User: The target is isochorismate pyruvate lyase.
Target sequence: MSDQHRITAPAGSPPAGATDGPARIAELRGAIDGLDQRIIALLAERTRVVQELTAHKTDEATVRSPDRVRQVLDRVHDLASRHGMPPEVAVGTYRSLIDELTRMQLDMLAARRAAASAGEER
Starting minibinder: SRSLEERKREYEEKIRELKKQIRQAKIAYRRYKRKYRRARRRGGGGGRREARNARRMMRALRNYIRMLRWLLRRAQREYRRKFLGRR

A model of the two together, with the target as the first chain:
């Protein structure tokens, strides 16, 4: 979707070593599917850790931590570099991940407060 | 340094507390579901805003319940492994 501007014209001929393109593309998509399973499993673990951290927090100020976000993004940049990965892909991914997890944490605080209030009135 | 009996009791209390928290969260969810329905019937700009807020809280509570259930299952598995001789 973000790269749709390339669709208007075909690219030049593929490199000589790519003569069995459709079969190779299918193999690579299969490999990506396998990697996505492992990535989602790790992200699920990370999400659960973040949820447990949030259980120890009492207000929105402790959830919002610009210094911690910067620290995490710097670390991710370094990790990407050490793994030979374009750091921009890793950092961009983690910006979105942190934004969504921060929203989840704020919603979780609100839900916990609502649940506690319901128990007291019962 | 803690006895086996003390650790067992701590886990039992943890499990009991998680079950209580799930019950409370379900009560809150039902209350927001009723708020959502009332807001939808009212309509207008105010009704739509109220419905969006209620739906957001329902989603937050559903996710909170999912997290609590996961913690409960983990605690129950650990309890069986540590105190009942199961893997």
């Amino acid at each position: 979707m973000s790269d749709q501007h390339r669709i208007t014209a075909p690219a030049g001929s593929p490199p000589a070593g790519a003569t069995d393109g459709p079969a190779r593309i299918a193999e690579l998509r299969g490999a990506i599917d396998g990697l996505d399973q492992r990535i989602i499993a790790l992200l699920a673990e990370r999400t659960r850790v973040v949820q447990e951290l949030t259980a120890h927090k009492t207000d929105e100020a402790t959830v919002r931590s610009p210094d911690r976000v910067r620290q995490v993004l710097d670390r991710v940049h370094d990790l990407a570099s050490r793994h030979g990965m374009p750091p921009e892909v890793a950092v961009g991914t983690y910006r979105s991940l942190i934004d969504e997890l921060t929203r989840m944490q704020l919603d979780m605080l609100a839900a916990r407060r609502a649940a506690a209030s319901a128990g007291e009135e019962r | 340094s803690r006895s086996l009996e003390e650790r067992k009791r701590e886990y039992e209390e943890k499990i009991r507390e998680l079950k209580k928290q799930i019950r409370q969260a379900k009560i809150a969810y039902r209350r927001y579901k009723r708020k959502y329905r009332r807001a939808r019937r009212r309509g207008g700009g105010g009704g739509r805003r109220e419905a969006r807020n209620a739906r957001r809280m329902m989603r937050a509570l559903r996710n909170y319940i999912r997290m609590l259930r996961w913690l409960l299952r983990r605690a129950q598995r650990e309890y069986r492994r540590k105190f009942l001789g199961r893997r």

Model: All structures and binding effects here are computed predictions, not experimental measurements.

User: What happens if the binder takes Q to D at position 24, M to W at 57, Y to D at 64 and M to F at 67?

Model: The modelled interaction gets much weaker, with no reliable placement on the target. Originally, Q24 lies against target A115 and G119, M57 against A110, Y64 against A111 and R112, and M67 against Q51 and M108. Aspartate may suit these largely nonpolar patches poorly, but no replacement is tested alone.

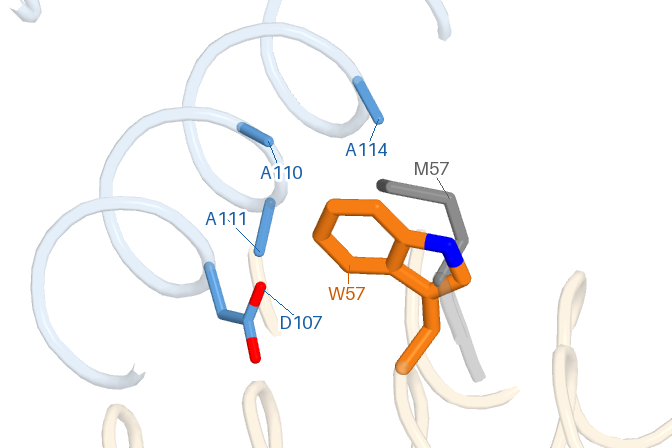
M to W at position 57 near target A110 and A111, with the old side chain gray, the new one orange and target residues blue. Each close-up shows one of several predicted models, with close polar atoms joined by dashes; a bond that most other predictions lack is treated as absent in the text.

User: And A to V at position 28, R to Y at 56, L to Q at 61 and M to S at 67?

Model: Predicted binding is far weaker, and no dependable pose emerges. Binder A28 and L61 normally meet target A114 and A111, while R56 has no steady partner. Polar residues at 61 and 67 plausibly sacrifice hydrophobic contact.

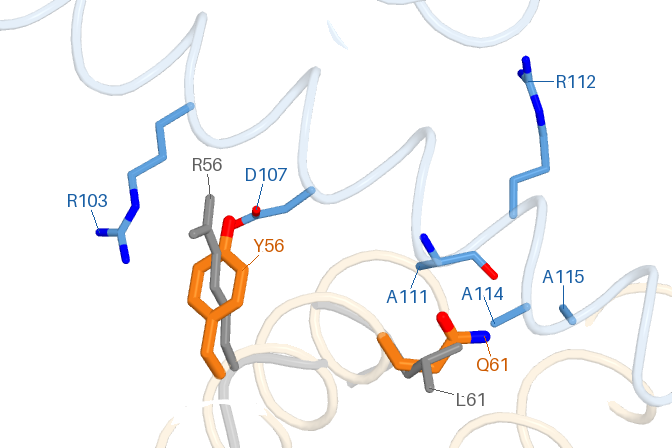
R to Y at position 56 and L to Q at 61, overlaid on the earlier pose near target D107 and A111.

User: What about M to I at position 67 alone?

Model: This is predicted to improve binding, and it becomes the template, the design that further variants build on. On the binder's second helix, I67 keeps methionine's contact with target Q51 but loses M108. The contacts don't explain the gain, though a less flexible side chain may cost less to hold in place.

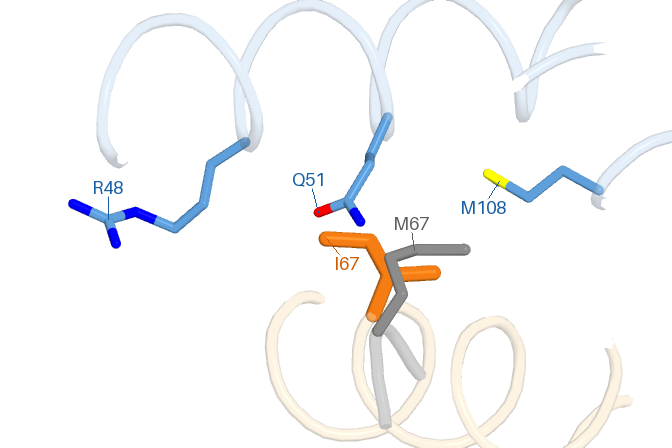
M to I at position 67, with target R48, Q51 and M108.

User: Suppose we make M to L at position 57, A to I at 60, I to V at 67 and R to L at 74?

Model: The modelled interface deteriorates sharply, leaving the pose uncertain. Leucine cannot reproduce R74's salt bridge to target E52, and isoleucine adds nonpolar bulk where A60 meets the acidic target D107. Either could contribute.

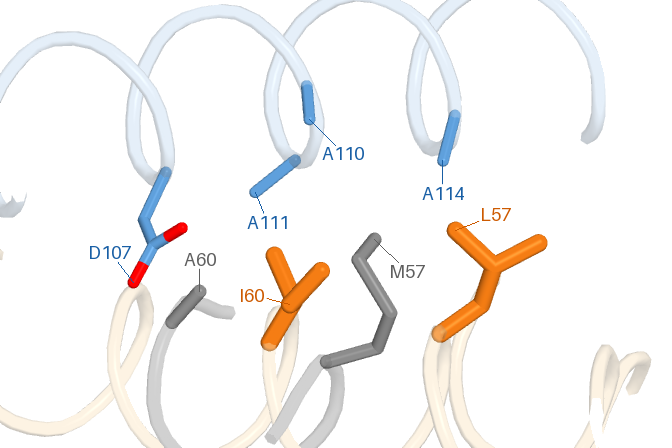
A to I at position 60 and M to L at 57, near target D107 and A110.

User: How about I to V at position 27, L to M at 61, Y to I at 64 and I to A at 67?

Model: This variant is predicted to bind much more weakly and finds no clear position. In the template, these residues touch target A118, A111, R112 and Q51. The smaller side chains may leave gaps along both binder helices.

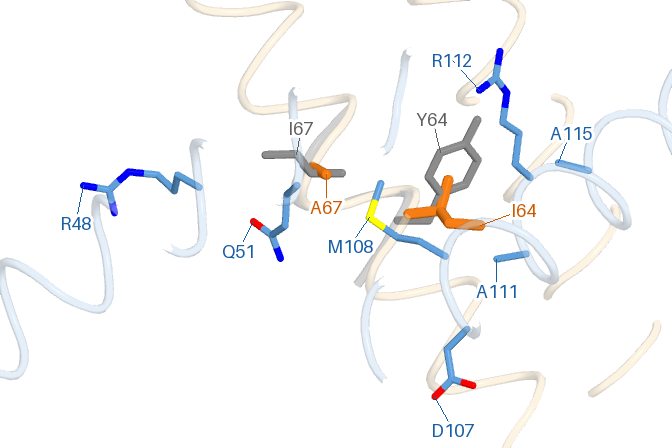
Y to I at position 64 and I to A at 67, overlaid on the earlier pose near target Q51, A111 and R112.

User: What follows from Y to W at position 32, R to M at 56, L to N at 71 and R to Y at 74?

Model: The modelled interaction weakens greatly, and the binder shifts. Where Y32 grazes target A114, W32 hydrogen-bonds to its backbone and touches S117 and A118. N71 and Y74 hydrogen-bond to target Q51 and R48. However, the template's salt bridges from R56 to D107 and R74 to E52 vanish, as do contacts from binder Q24 and I27. The new bonds apparently fail to compensate.

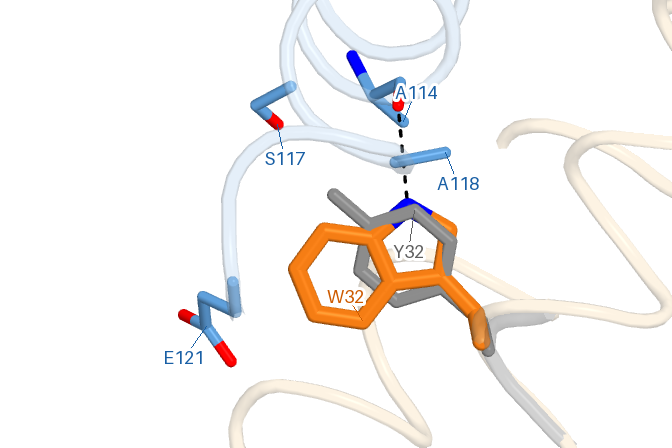
Y to W at position 32 near target A114, S117 and A118, with the old binder overlaid on the new pose.

User: And Q to R at position 24, A to V at 28, Y to I at 32 and R to Y at 74?

Model: Predicted binding suffers badly, with no trustworthy pose. Larger residues at 24 and 28 might crowd target A114, A115 and G119, and tyrosine lacks the charge that pairs R74 with target E52.

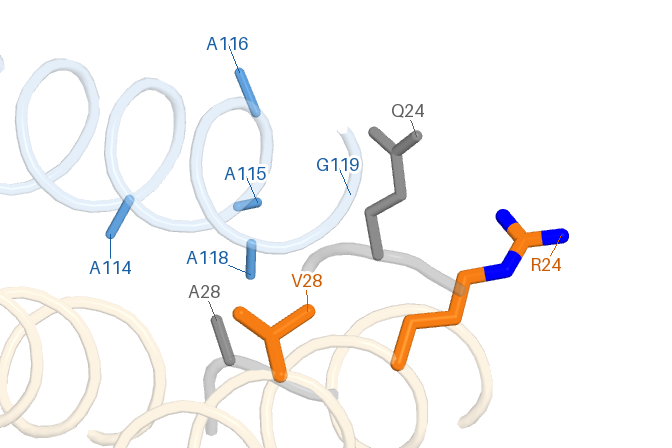
A to V at position 28 and Q to R at 24, near target A114, A115 and G119.

User: What about R to E at position 31, R to K at 56, Y to L at 64 and R to M at 74?

Model: The modelled interface deteriorates greatly. Binder L64 keeps tyrosine's partners and adds target M108, but E31 turns a salt bridge with target E121 into a like-charge encounter. K56 only brushes target D107, and M74 loses E52. Poorer charge pairing probably outweighs the added nonpolar contact.

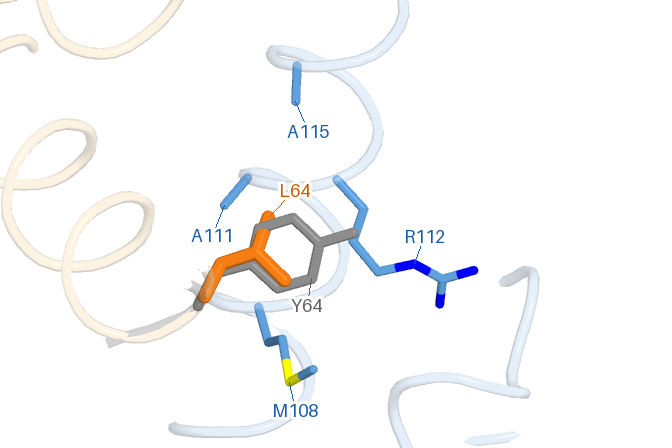
Y to L at position 64, with target M108, A111 and R112.

User: Consider Q to R at position 24, I to V at 27, M to Q at 57 and L to K at 71.

Model: These are predicted to impair binding severely, and the placement is unresolved. Binder M57 and L71, which rest on target A110 and E52, both become polar. Lysine might be expected to pair with E52, but it does not rescue this combination.

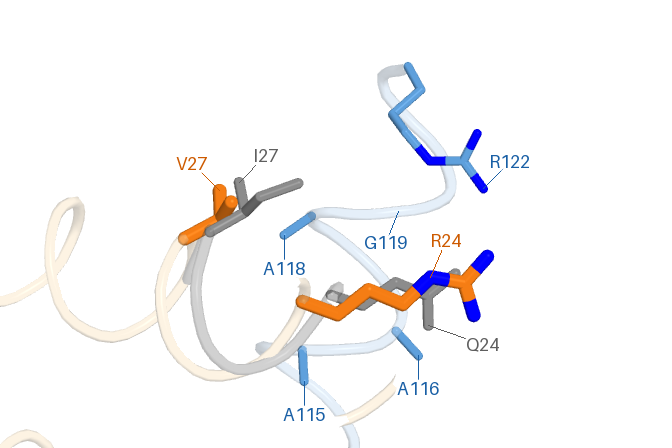
Q to R at position 24 and I to V at 27, near target A115, A118 and G119.

User: What does W to Q at position 70 do?

Model: Predicted binding is about the same, so the template stays. Tryptophan leans on target R48, whereas glutamine has no lasting partner, suggesting that this aromatic contact is dispensable.

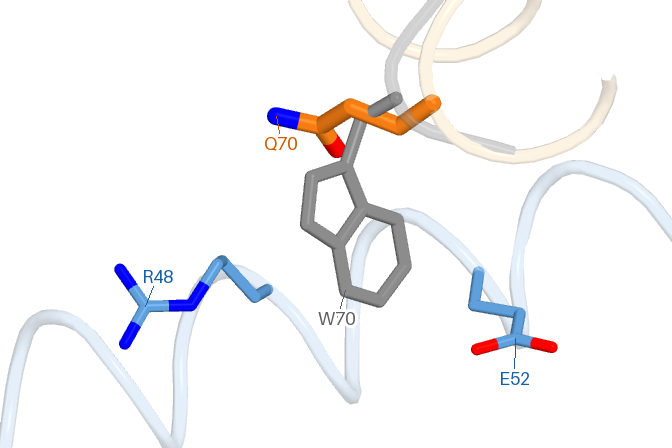
W to Q at position 70, with target R48 and E52.

User: And R to G at position 31, Y to Q at 32, A to G at 60 and L to V at 71?

Model: The modelled interaction becomes far weaker, without a settled pose. Glycine removes the side chains meeting target A118 and E121 from position 31, and D107 from position 60. It may also loosen both binder helices.

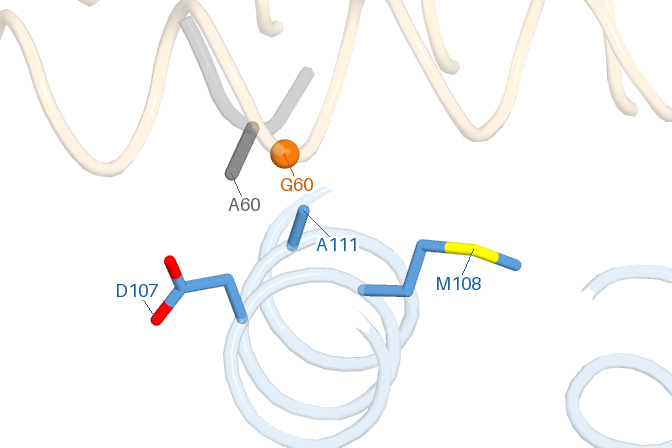
A to G at position 60, near target D107, M108 and A111.

User: How does L to I at position 71 fare?

Model: The modelled interface is essentially as good as before, and the template stands. Isoleucine keeps leucine's contact with target E52 and also reaches H56, to no evident benefit.

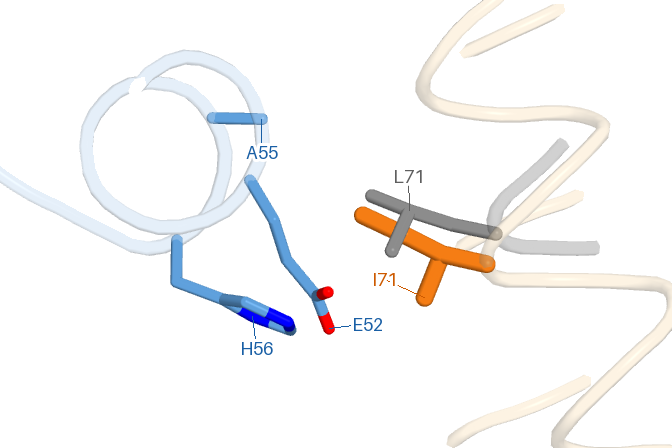
L to I at position 71, with target E52, A55 and H56.

User: And R to K at position 74?

Model: Predicted binding hardly changes, so this is not carried forward. Lysine preserves the salt bridge to target E52, suggesting that either positive side chain serves.

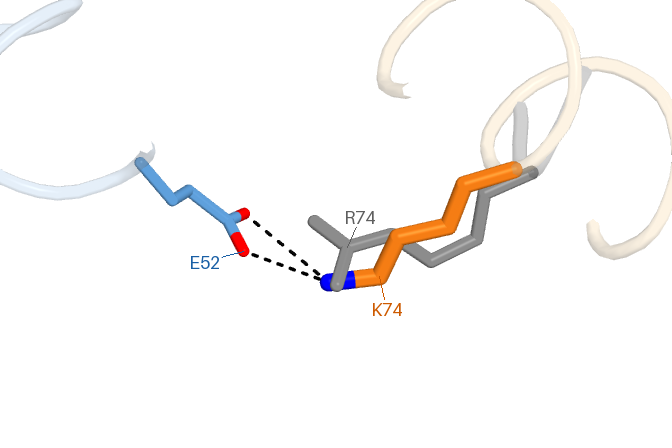
R to K at position 74, beside target E52.

User: What about Q to M at position 24, A to G at 25, R to I at 56 and L to E at 61?

Model: The variant is predicted to bind far more weakly, with no convincing pose. Binder Q24 and, faintly, A25 normally meet target A115. Isoleucine cannot keep R56's bridge to target D107, and glutamate puts a charge where L61 covers A111, though individual effects are unknown.

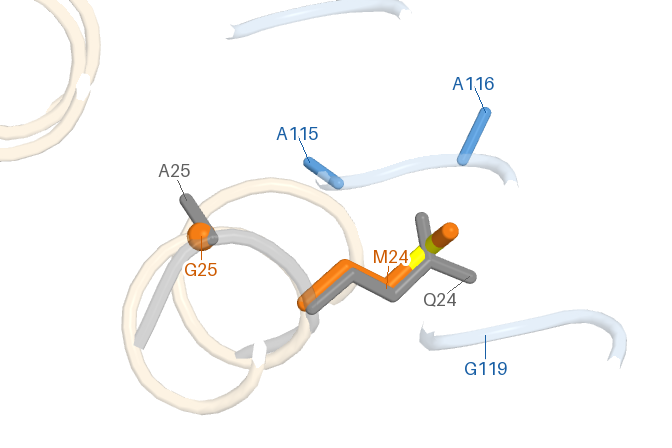
Q to M at position 24 and A to G at 25, overlaid on the earlier pose near target A115 and G119.

User: Suppose we try I to Q at position 27, R to W at 31, M to Y at 57 and L to R at 71?

Model: The modelled interface deteriorates drastically, and its geometry is uncertain. Bulky rings replace flexible R31 and M57, which lie against target A118 and A110, so crowding is one possible cause.

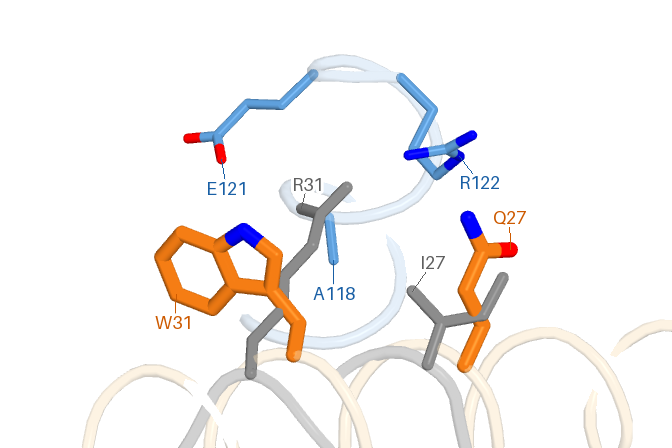
R to W at position 31 and I to Q at 27, near target A118, E121 and R122.

User: What about just L to Y at position 61?

Model: That alone is predicted to impair binding severely, leaving no reliable pose. Leucine sits against target A111, whose tiny side chain lets the helices approach closely. Tyrosine's large, polar-tipped ring probably fits poorly there.

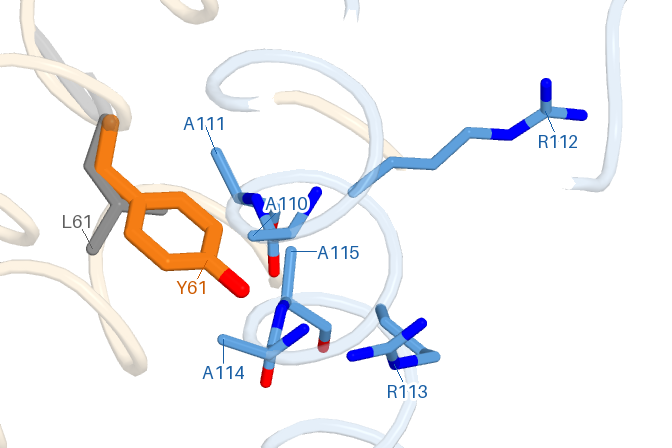
L to Y at position 61, overlaid on the earlier pose near target A111 and its neighbors.

User: And K to E at position 14, I to R at 27, A to K at 60 and L to I at 71?

Model: The modelled interaction gets stronger, making this the new template. Binder K60 keeps alanine's contact with target D107 and adds a salt bridge. R27 and I71 retain target A118 and E52, previously unpartnered position 14 grazes H56, and binder I67 gains M108. The bridge is a plausible contributor, but no variant isolates it.

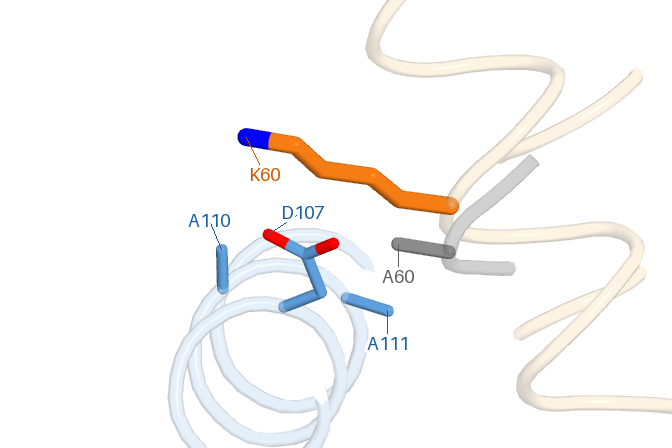
A to K at position 60, with target D107, A110 and A111.

User: What happens with S to H at position 1, M to L at 58, W to E at 70 and R to K at 74?

Model: This variant is predicted to bind more tightly and becomes the template. Positions 1 and 58 make no steady target contact before or after. E70 gives up target R48 and skims Q51, while K74 maintains the E52 bridge. Binder M57 gains target A114, but R31 loses its bridge to E121. These changes offer no clear explanation.

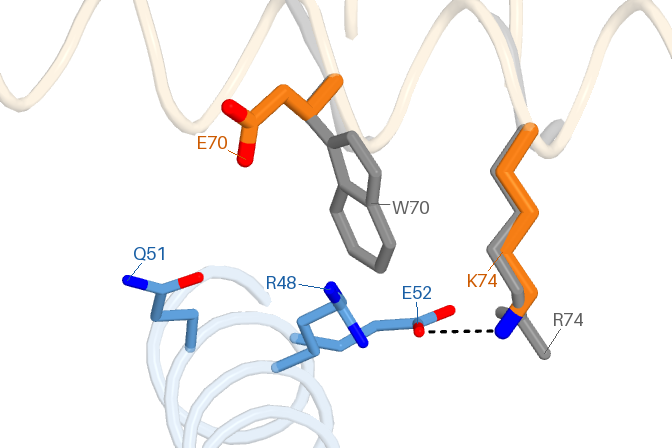
R to K at position 74 and W to E at 70, near target R48, Q51 and E52.

User: And I to F at position 71?

Model: The modelled interaction gets weaker, so I71 stays. Phenylalanine extends the contact from target E52 to Q51 and A55, and binder R31 regains E121. However, binder Y64 loses target M108 and R27 approaches the like-charged R122. The ring may disturb the fit elsewhere.

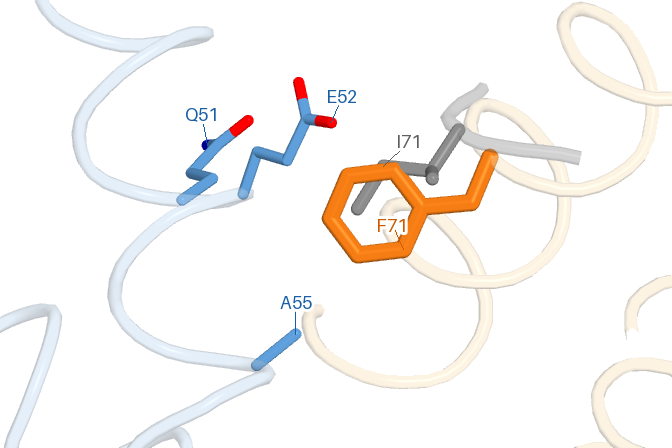
I to F at position 71, with target Q51, E52 and A55.

User: Which design is best overall, and what does this target want?

Model: The best is the current template, with a confidently modelled interface and far stronger predicted binding than the start. It carries H1, E14, R27, L58, K60, I67, E70, I71 and K74.

Final sequence: HRSLEERKREYEEEIRELKKQIRQAKRAYRRYKRKYRRARRRGGGGGRREARNARRMLRKLRNYIRILREILRKAQREYRRKFLGRR

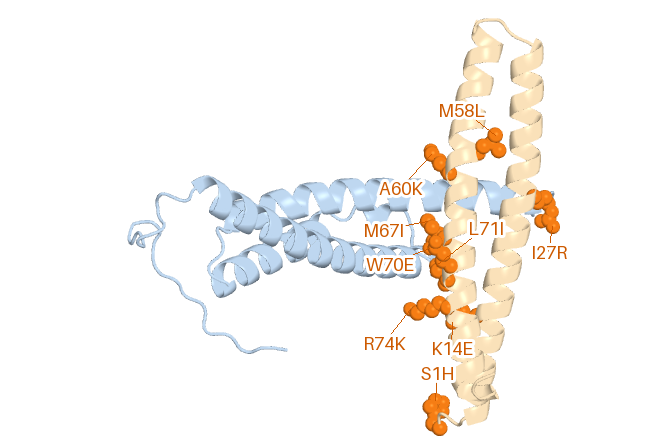
The final complex, with the target pale blue, the binder pale orange and side chains that differ from the start as orange spheres.

The predictions favor a largely nonpolar strip on the binder's second helix: M57 against target A114, L61 against A111, Y64 across M108, A111 and R112, I67 against Q51 and M108, and leucine or isoleucine at 71 against E52. Positive side chains flank it, with K60 pairing with target D107 and lysine or arginine at 74 with E52. On the first helix, Q24 rests on target A115, while position 70 tolerates polar residues.

The predictions disfavor tyrosine at 61 and phenylalanine at 71. They also argue against removing the charge at 74 or making the strip polar, although that evidence comes only from combined replacements.